# Mutating a minibinder against a UPF0147 family protein

The target is a UPF0147 family protein from Candidatus Woesearchaeota archaeon.

Target sequence: MQNTVNTVDTIVGMLSQIQEDFSVPKSIRDKIKSTISILADSGADATIKCDRSLQELDDIASDPAIPVYIRTQIWNILSILESDK

Starting binder: SEKEEEIEELAEELAENKADSVPAKQLRRYAGKLFNKARKNPSEEIIEALKVVAEALKKEADKPLSKREIKEELKEELKKKGLKEAVEAVEKIN

Predicted structure:
């Protein structure tokens, strides 16, 4: 629980910064918004939220339209989320 | 700076690789961690480590390796470059 709370806050902050970057296509920014919503869902189990977030972020990171700088940030977010499991 | 430019050139190189195996994803996540450190505090050692990861990812597209095999490949390439401290860091990876 403790790691999940601190990690979620960190990841949401990082994702929110990417969402505000208009060099990122709107479709990708919408997917990032969806990932934030998954992480913020107080009604879902923490493991389920983590697994869904990992899947969605993997999909985002593989999209060729995402700027390279942002893609490497998504890779870092994935490493943080993965290590928290 | 020259290190910052080289770091972003390496980011472009890694982003062009399209391997999608589980080991390739693990290499990218490790690279993401290295890019985060490098952007905060650029160093020759982090840049060289990023180059080793880029080469390992390139080879992964042709020959998928296990996590253990990737660890051994990274150690061998770092030894070839004379990066003894980086070899020791890789030894500590679980």
């Amino acid at each position: 629980m403790q790691n999940t709370v601190n990690t979620v806050d960190t990841i949401v902050g990082m994702l929110s910064q990417i969402q505000e970057d208009f060099s990122v296509p709107k479709s990708i920014r919408d997917k990032i918004k969806s990932t934030i919503s998954i992480l913020a869902d107080s009604g879902a189990d923490a493991t389920i939220k983590c697994d869904r977030s990992l899947q969605e972020l993997d999909d985002i990171a593989s999209d060729p339209a995402i700027p390279v700088y942002i893609r490497t940030q998504i890779w870092n977010i994935l490493s943080i989320l993965e290590s928290d499991k | 700076s020259e290190k910052e430019e080289e770091i972003e050139e390496l980011a472009e190189e890694l982003a062009e690789n399209k391997a999608d195996s589980v080991p390739a994803k693990q290499l990218r996540r490790y690279a993401g961690k290295l890019f985060n450190k490098a952007r905060k505090n650029p160093s020759e050692e982090i840049i060289e480590a990023l180059k080793v990861v880029a080469e390992a990812l390139k080879k992964e597209a042709d020959k998928p390796l296990s996590k253990r095999e990737i660890k051994e490949e990274l150690k061998e390439e770092l030894k070839k470059k004379g990066l003894k401290e980086a070899v020791e860091a890789v030894e500590k990876i679980n």

All structures and binding changes here are computational predictions, with no measurement to confirm them.

## A11→G

Versus the starting sequence, the A11→G candidate is predicted to be a much weaker binder. Binder A11, in helix 1, only grazes target V68 and T72, yet with glycine there is no reliable bound arrangement. Glycine removes a methyl group and favors helices less, and either effect could matter. The start remains the parent sequence, the best so far and the base for further mutations.

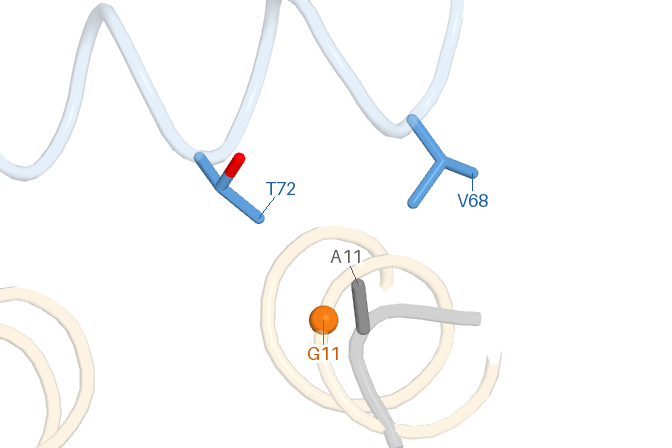
A11→G overlaid on the parent's pose, with the old side chain gray, the new one orange, and target V68 and T72 blue. These views use one predicted model apiece and draw its polar contacts as dashes; the discussion ignores those that don't recur across predictions.

## K25→G

Judged against the parent sequence, the K25→G candidate's predicted hold is far looser. Binder K25, in helix 2, has marginal contact with target D58, and the mutant cannot be placed with confidence. Losing a positive charge near that acid may contribute, as may a floppier helix.

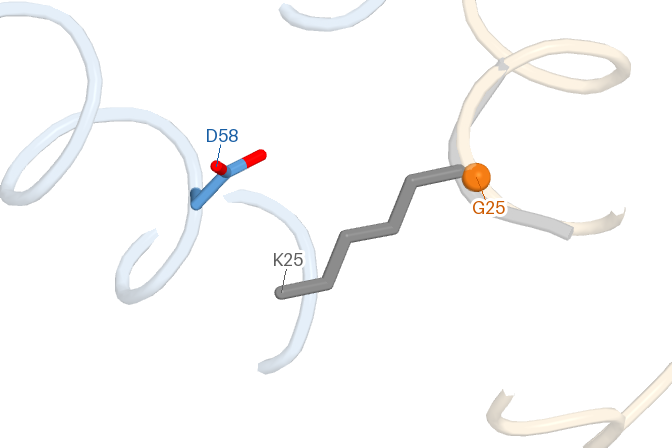
K25→G with target D58.

## A15→N

Modelling A15→N suggests poorer binding. Binder A15, in helix 1, rests against target V68 and hydrogen-bonds through its backbone to target R71. Asparagine keeps the V68 contact, also bonds to R71 and reaches target W75. The extra contact may not repay the cost of partly burying a polar amide, which also suits a helix less well.

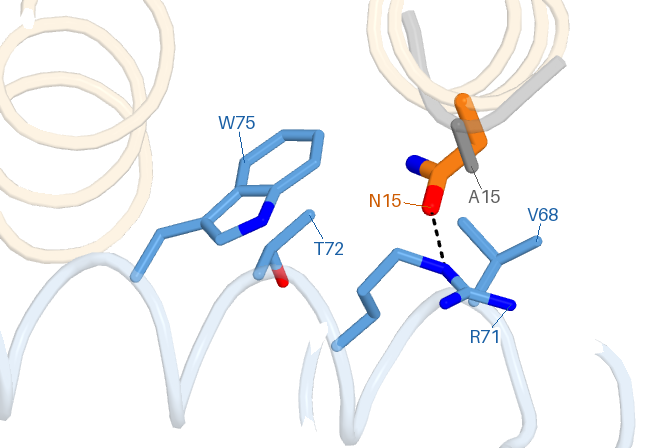
A15→N with target V68, R71, T72 and W75.

## A15→M + L78→F

According to the structural model, A15→M + L78→F sharply decreases binding. In the parent, binder A15 meets target V68 and R71, while binder L78, in helix 4, has no consistent target contact. The mutant yields no trustworthy complex. Methionine might crowd the interface or phenylalanine might disturb the fold, but their effects cannot be separated.

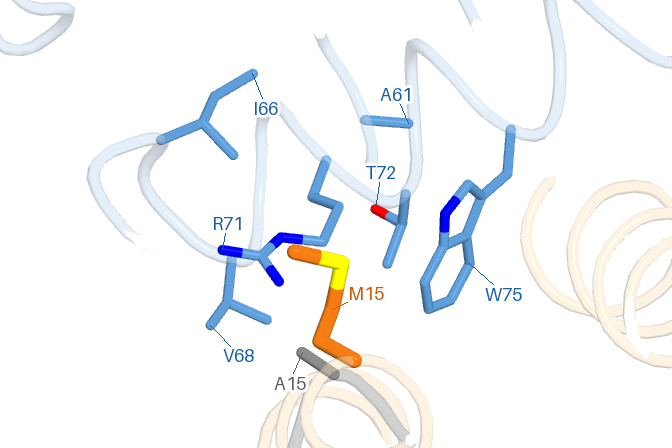
A15→M overlaid on the parent's pose, with target residues including V68, R71 and W75.

## V22→E + E60→K

Versus the parent sequence, V22→E + E60→K is expected to be the stronger binder. Neither binder position, in helices 2 and 3 respectively, contacts the target consistently before or after. Elsewhere, binder I93 settles against target S79 and binder N94 hydrogen-bonds to the backbone of target E82, while binder A15 loses its bond to target R71. The changed charges may act indirectly, though the contacts don't show how. Both mutations carry forward.

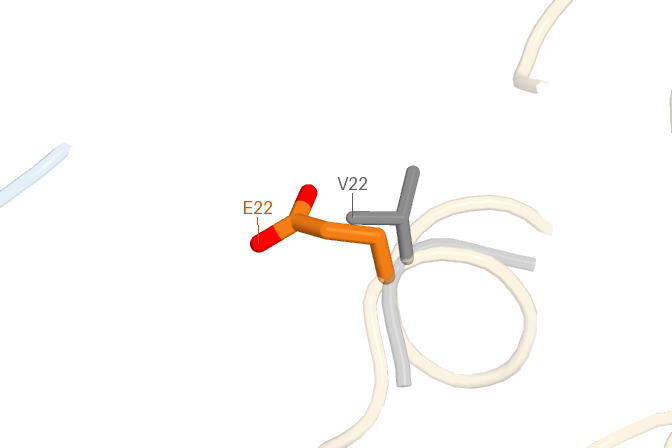
V22→E, with no target residue close enough to draw.

## L57→F + K67→A

Judged against the new parent sequence, L57→F + K67→A has a much looser modelled hold. Binder K67, in helix 4, forms a salt bridge with target E82 that alanine cannot make, and binder N94 also loses its bond to the E82 backbone. Binder position 57, in helix 3, stays off the interface. Releasing E82 is a plausible cause, although phenylalanine could also strain the fold.

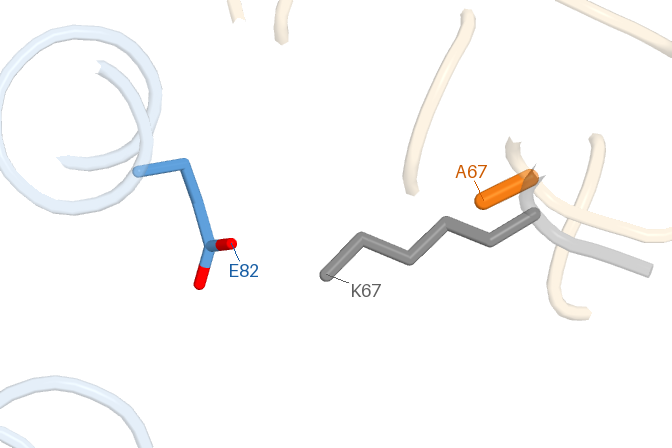
K67→A with target E82.

## A11→V + E12→P

The prediction for A11→V + E12→P suggests far poorer binding. Binder A11 skims target V68 and T72, and binder E12 leans on V68, but the mutant has no dependable placement. Branched valine is a mediocre helix former and proline breaks backbone hydrogen bonding, so either could distort helix 1.

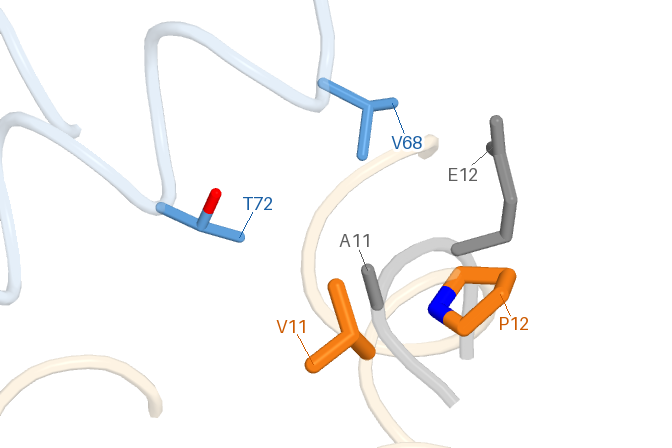
A11→V + E12→P with target V68 and T72.

## G32→R + F35→L

According to the structural model, G32→R + F35→L greatly decreases binding. In helix 2, binder G32 lightly meets target T72, W75 and N76, while binder F35 lies against T72 and W75. No convincing complex emerges after mutation. Arginine may be too large for the gap between the helices, but this pair alone cannot assign blame.

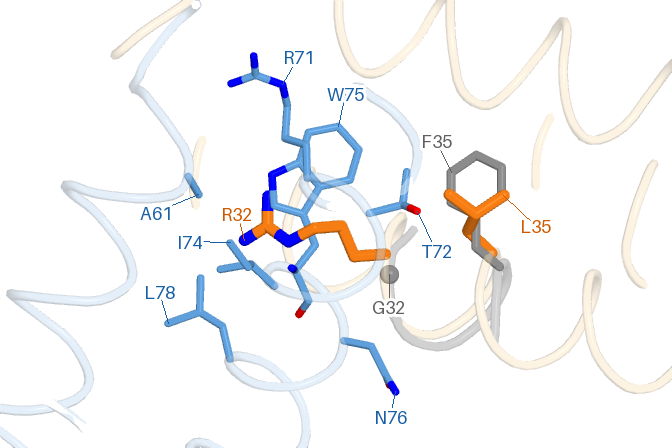
G32→R + F35→L overlaid on the parent's pose, with target residues including T72, W75 and N76.

## E12→M + Q26→N

Versus the parent sequence, E12→M + Q26→N is predicted to bind about equally well. Methionine at binder position 12 touches target V68 more lightly than glutamate does. Binder position 26, in helix 2, just brushes target E82 with either amide. Both sites look peripheral, and neither mutation is kept.

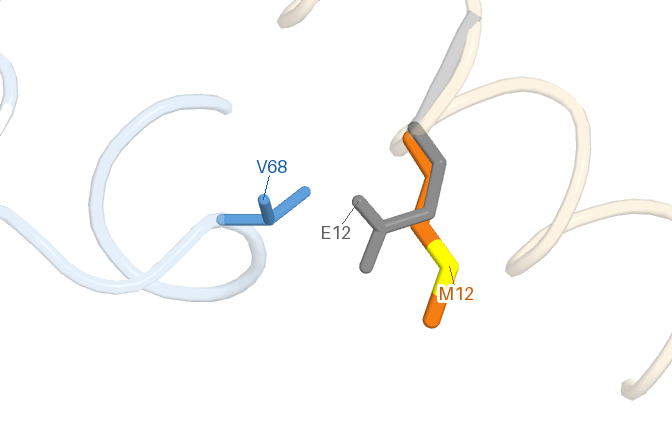
E12→M with target V68.

## V90→I

Judged against the parent sequence, the V90→I candidate's computed hold is firmer. Binder position 90, in helix 5, makes no lasting target contact with either residue, so contacts don't explain the gain. The extra carbon might improve internal packing near the binder's C-terminal tail. V90→I joins the parent sequence.

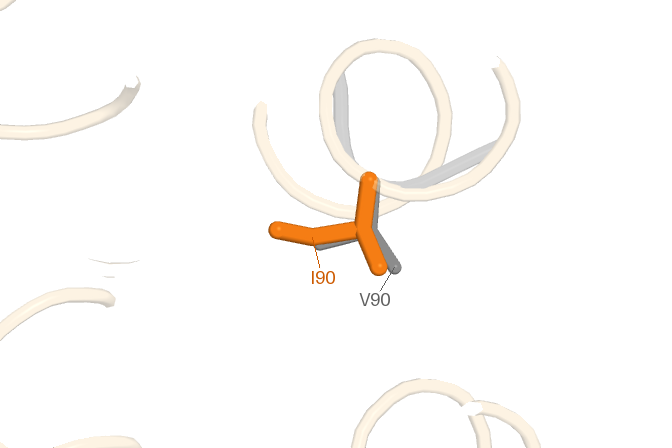
V90→I, with no target residue near enough to show.

## G32→V

Modelling G32→V suggests much poorer binding. Even without a side chain, binder G32 is within reach of target T72, W75 and N76, and with valine the model cannot settle on a complex. Together with the arginine candidate, this implies that helix 2 approaches the target too closely to fit a bulky group here.

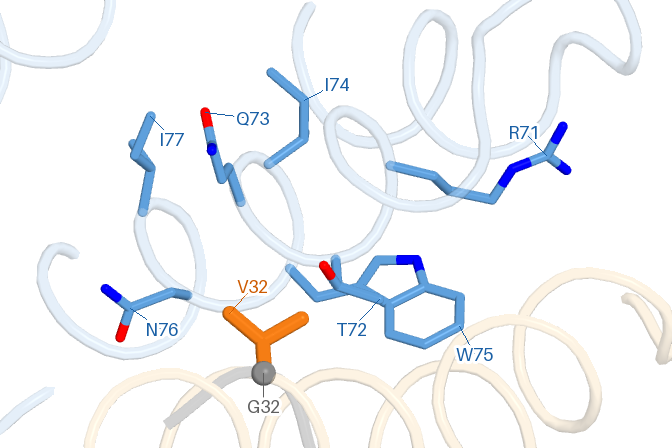
G32→V overlaid on the parent's pose, with target residues including T72, W75 and N76.

## R39→Q + K92→N

According to the structural model, R39→Q + K92→N leaves binding essentially unaffected. Binder R39, in helix 2, hydrogen-bonds to target T72, and glutamine gives that up. Binder position 92, in helix 5, keeps its bond to target D84, which joins the two backbones and needs no particular side chain. The R39 bond seems dispensable, unless the mutations offset each other. Neither is kept.

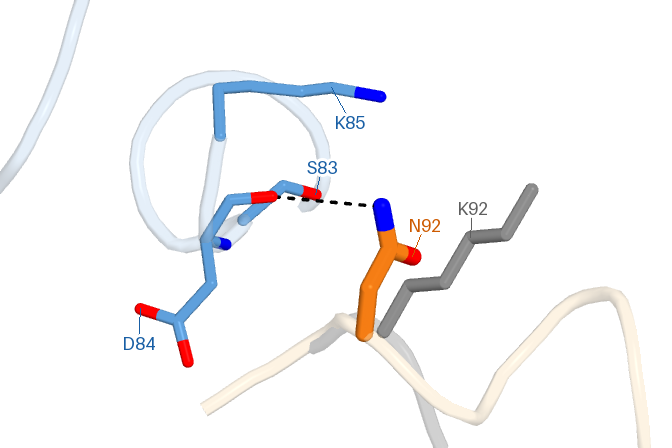
K92→N with target S83, D84 and K85.

## S21→G + F35→L

Versus the parent sequence, S21→G + F35→L is predicted to be the stronger binder. Binder position 21 sits in a loop and engages the target in neither form. Binder L35 retains phenylalanine's contact with target T72, and binder A31 now nestles against target W75. A smaller side chain may let helix 2 seat better, or glycine may relax the loop. Both mutations carry forward. Leucine's acceptability here also points to G32→R as the likelier problem in the earlier pair.

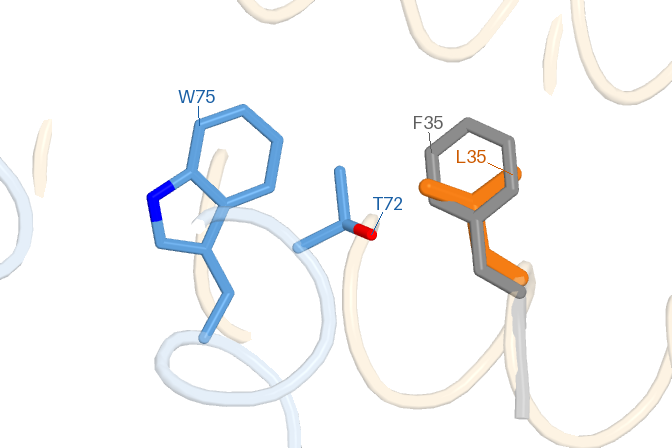
F35→L with target T72 and W75.

## K33→P

Judged against the updated parent sequence, the K33→P candidate's predicted hold is looser. Binder K33, in helix 2, makes glancing contact with target N76, S79 and S83. Proline sits against S79, which also gains a bond from the backbone of binder R29, and binder N94 meets S83. However, the binder's tail loses its backbone bonds from K92 to target D84 and from N94 to target E82, plus its I93 contact with target S79. Proline may bend the helix and displace the tail.

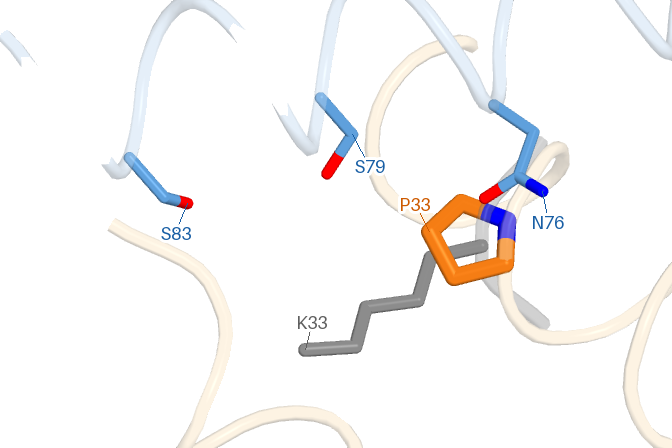
K33→P with target N76, S79 and S83.

## E12→M + K33→F

The calculation for E12→M + K33→F suggests poorer binding. Binder position 12 grazes target V68 either way, and binder F33 keeps only faint contact with target N76 and S79. Binder N94 gains a backbone bond to target S83, but the same tail contacts vanish as with proline. Since E12→M appeared in a neutral pair, losing K33 is the likelier cause. Lysine may help position the tail, which would explain both results better than helix bending alone.

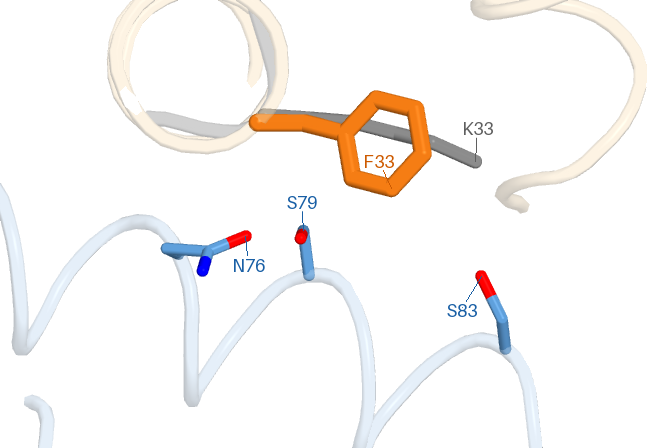
K33→F with target N76, S79 and S83.

## A15→I + R29→E

According to the structural model, A15→I + R29→E severely decreases binding. Binder R29, in helix 2, forms salt bridges with target D58 and E82 and lies along target L78 and S79, while binder A15 abuts target V68. The mutant has no credible docked position. Glutamate would likely repel both acids, and isoleucine may crowd V68, so either could be responsible.

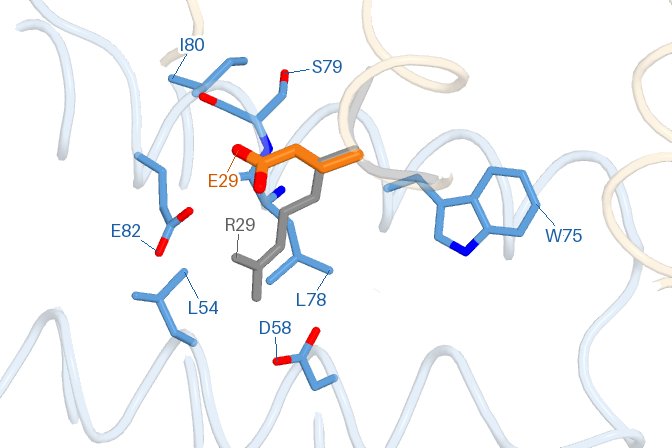
R29→E overlaid on the parent's pose, with target residues including D58, L78, S79 and E82.

## What this target wants from a binder

The best design carries S21→G + V22→E + F35→L + E60→K + V90→I and is predicted to bind far better than the start, with a confidently modelled interface.

Final binder: SEKEEEIEELAEELAENKADGEPAKQLRRYAGKLLNKARKNPSEEIIEALKVVAEALKKKADKPLSKREIKEELKEELKKKGLKEAVEAIEKIN

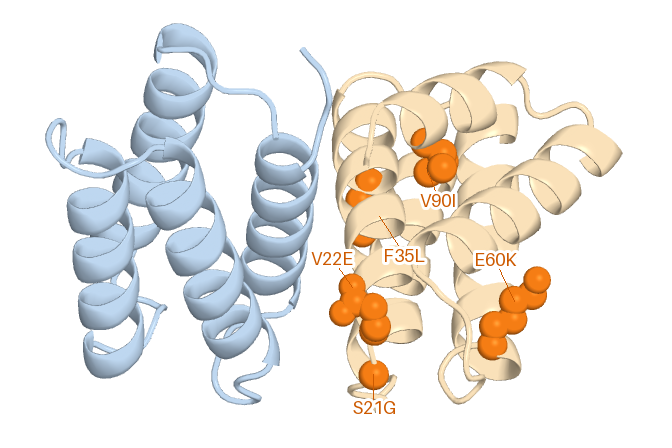
The final complex, with the target pale blue, the binder pale orange and side chains that differ from the start as orange spheres.

The predictions favor a close fit along the target helix bearing V68, T72, W75 and N76. Binder L14, R28 and A31 offer nonpolar surface to target W75, while binder A15, L35 and N36 meet target V68, T72 and N76 respectively. Small residues appear best where the chains approach closely: alanine at binder positions 11 and 15, and glycine at 32.

They also favor positive charge facing target D58 and E82, supplied by binder R29 and K67, with K25 nearby. The binder's tail, K92 to N94, adds packing against target S79 and hydrogen bonds to target E82 and D84, an arrangement that seems to benefit from lysine at binder position 33.

Binder positions 12, 26 and 39 appear to tolerate some change, and V90→I shows that predicted gains can come from outside the interface. The predictions argue against new glycines or prolines in the contacting helices, larger side chains at binder positions 15 and 32, and removing or reversing the charges that face the target's acids.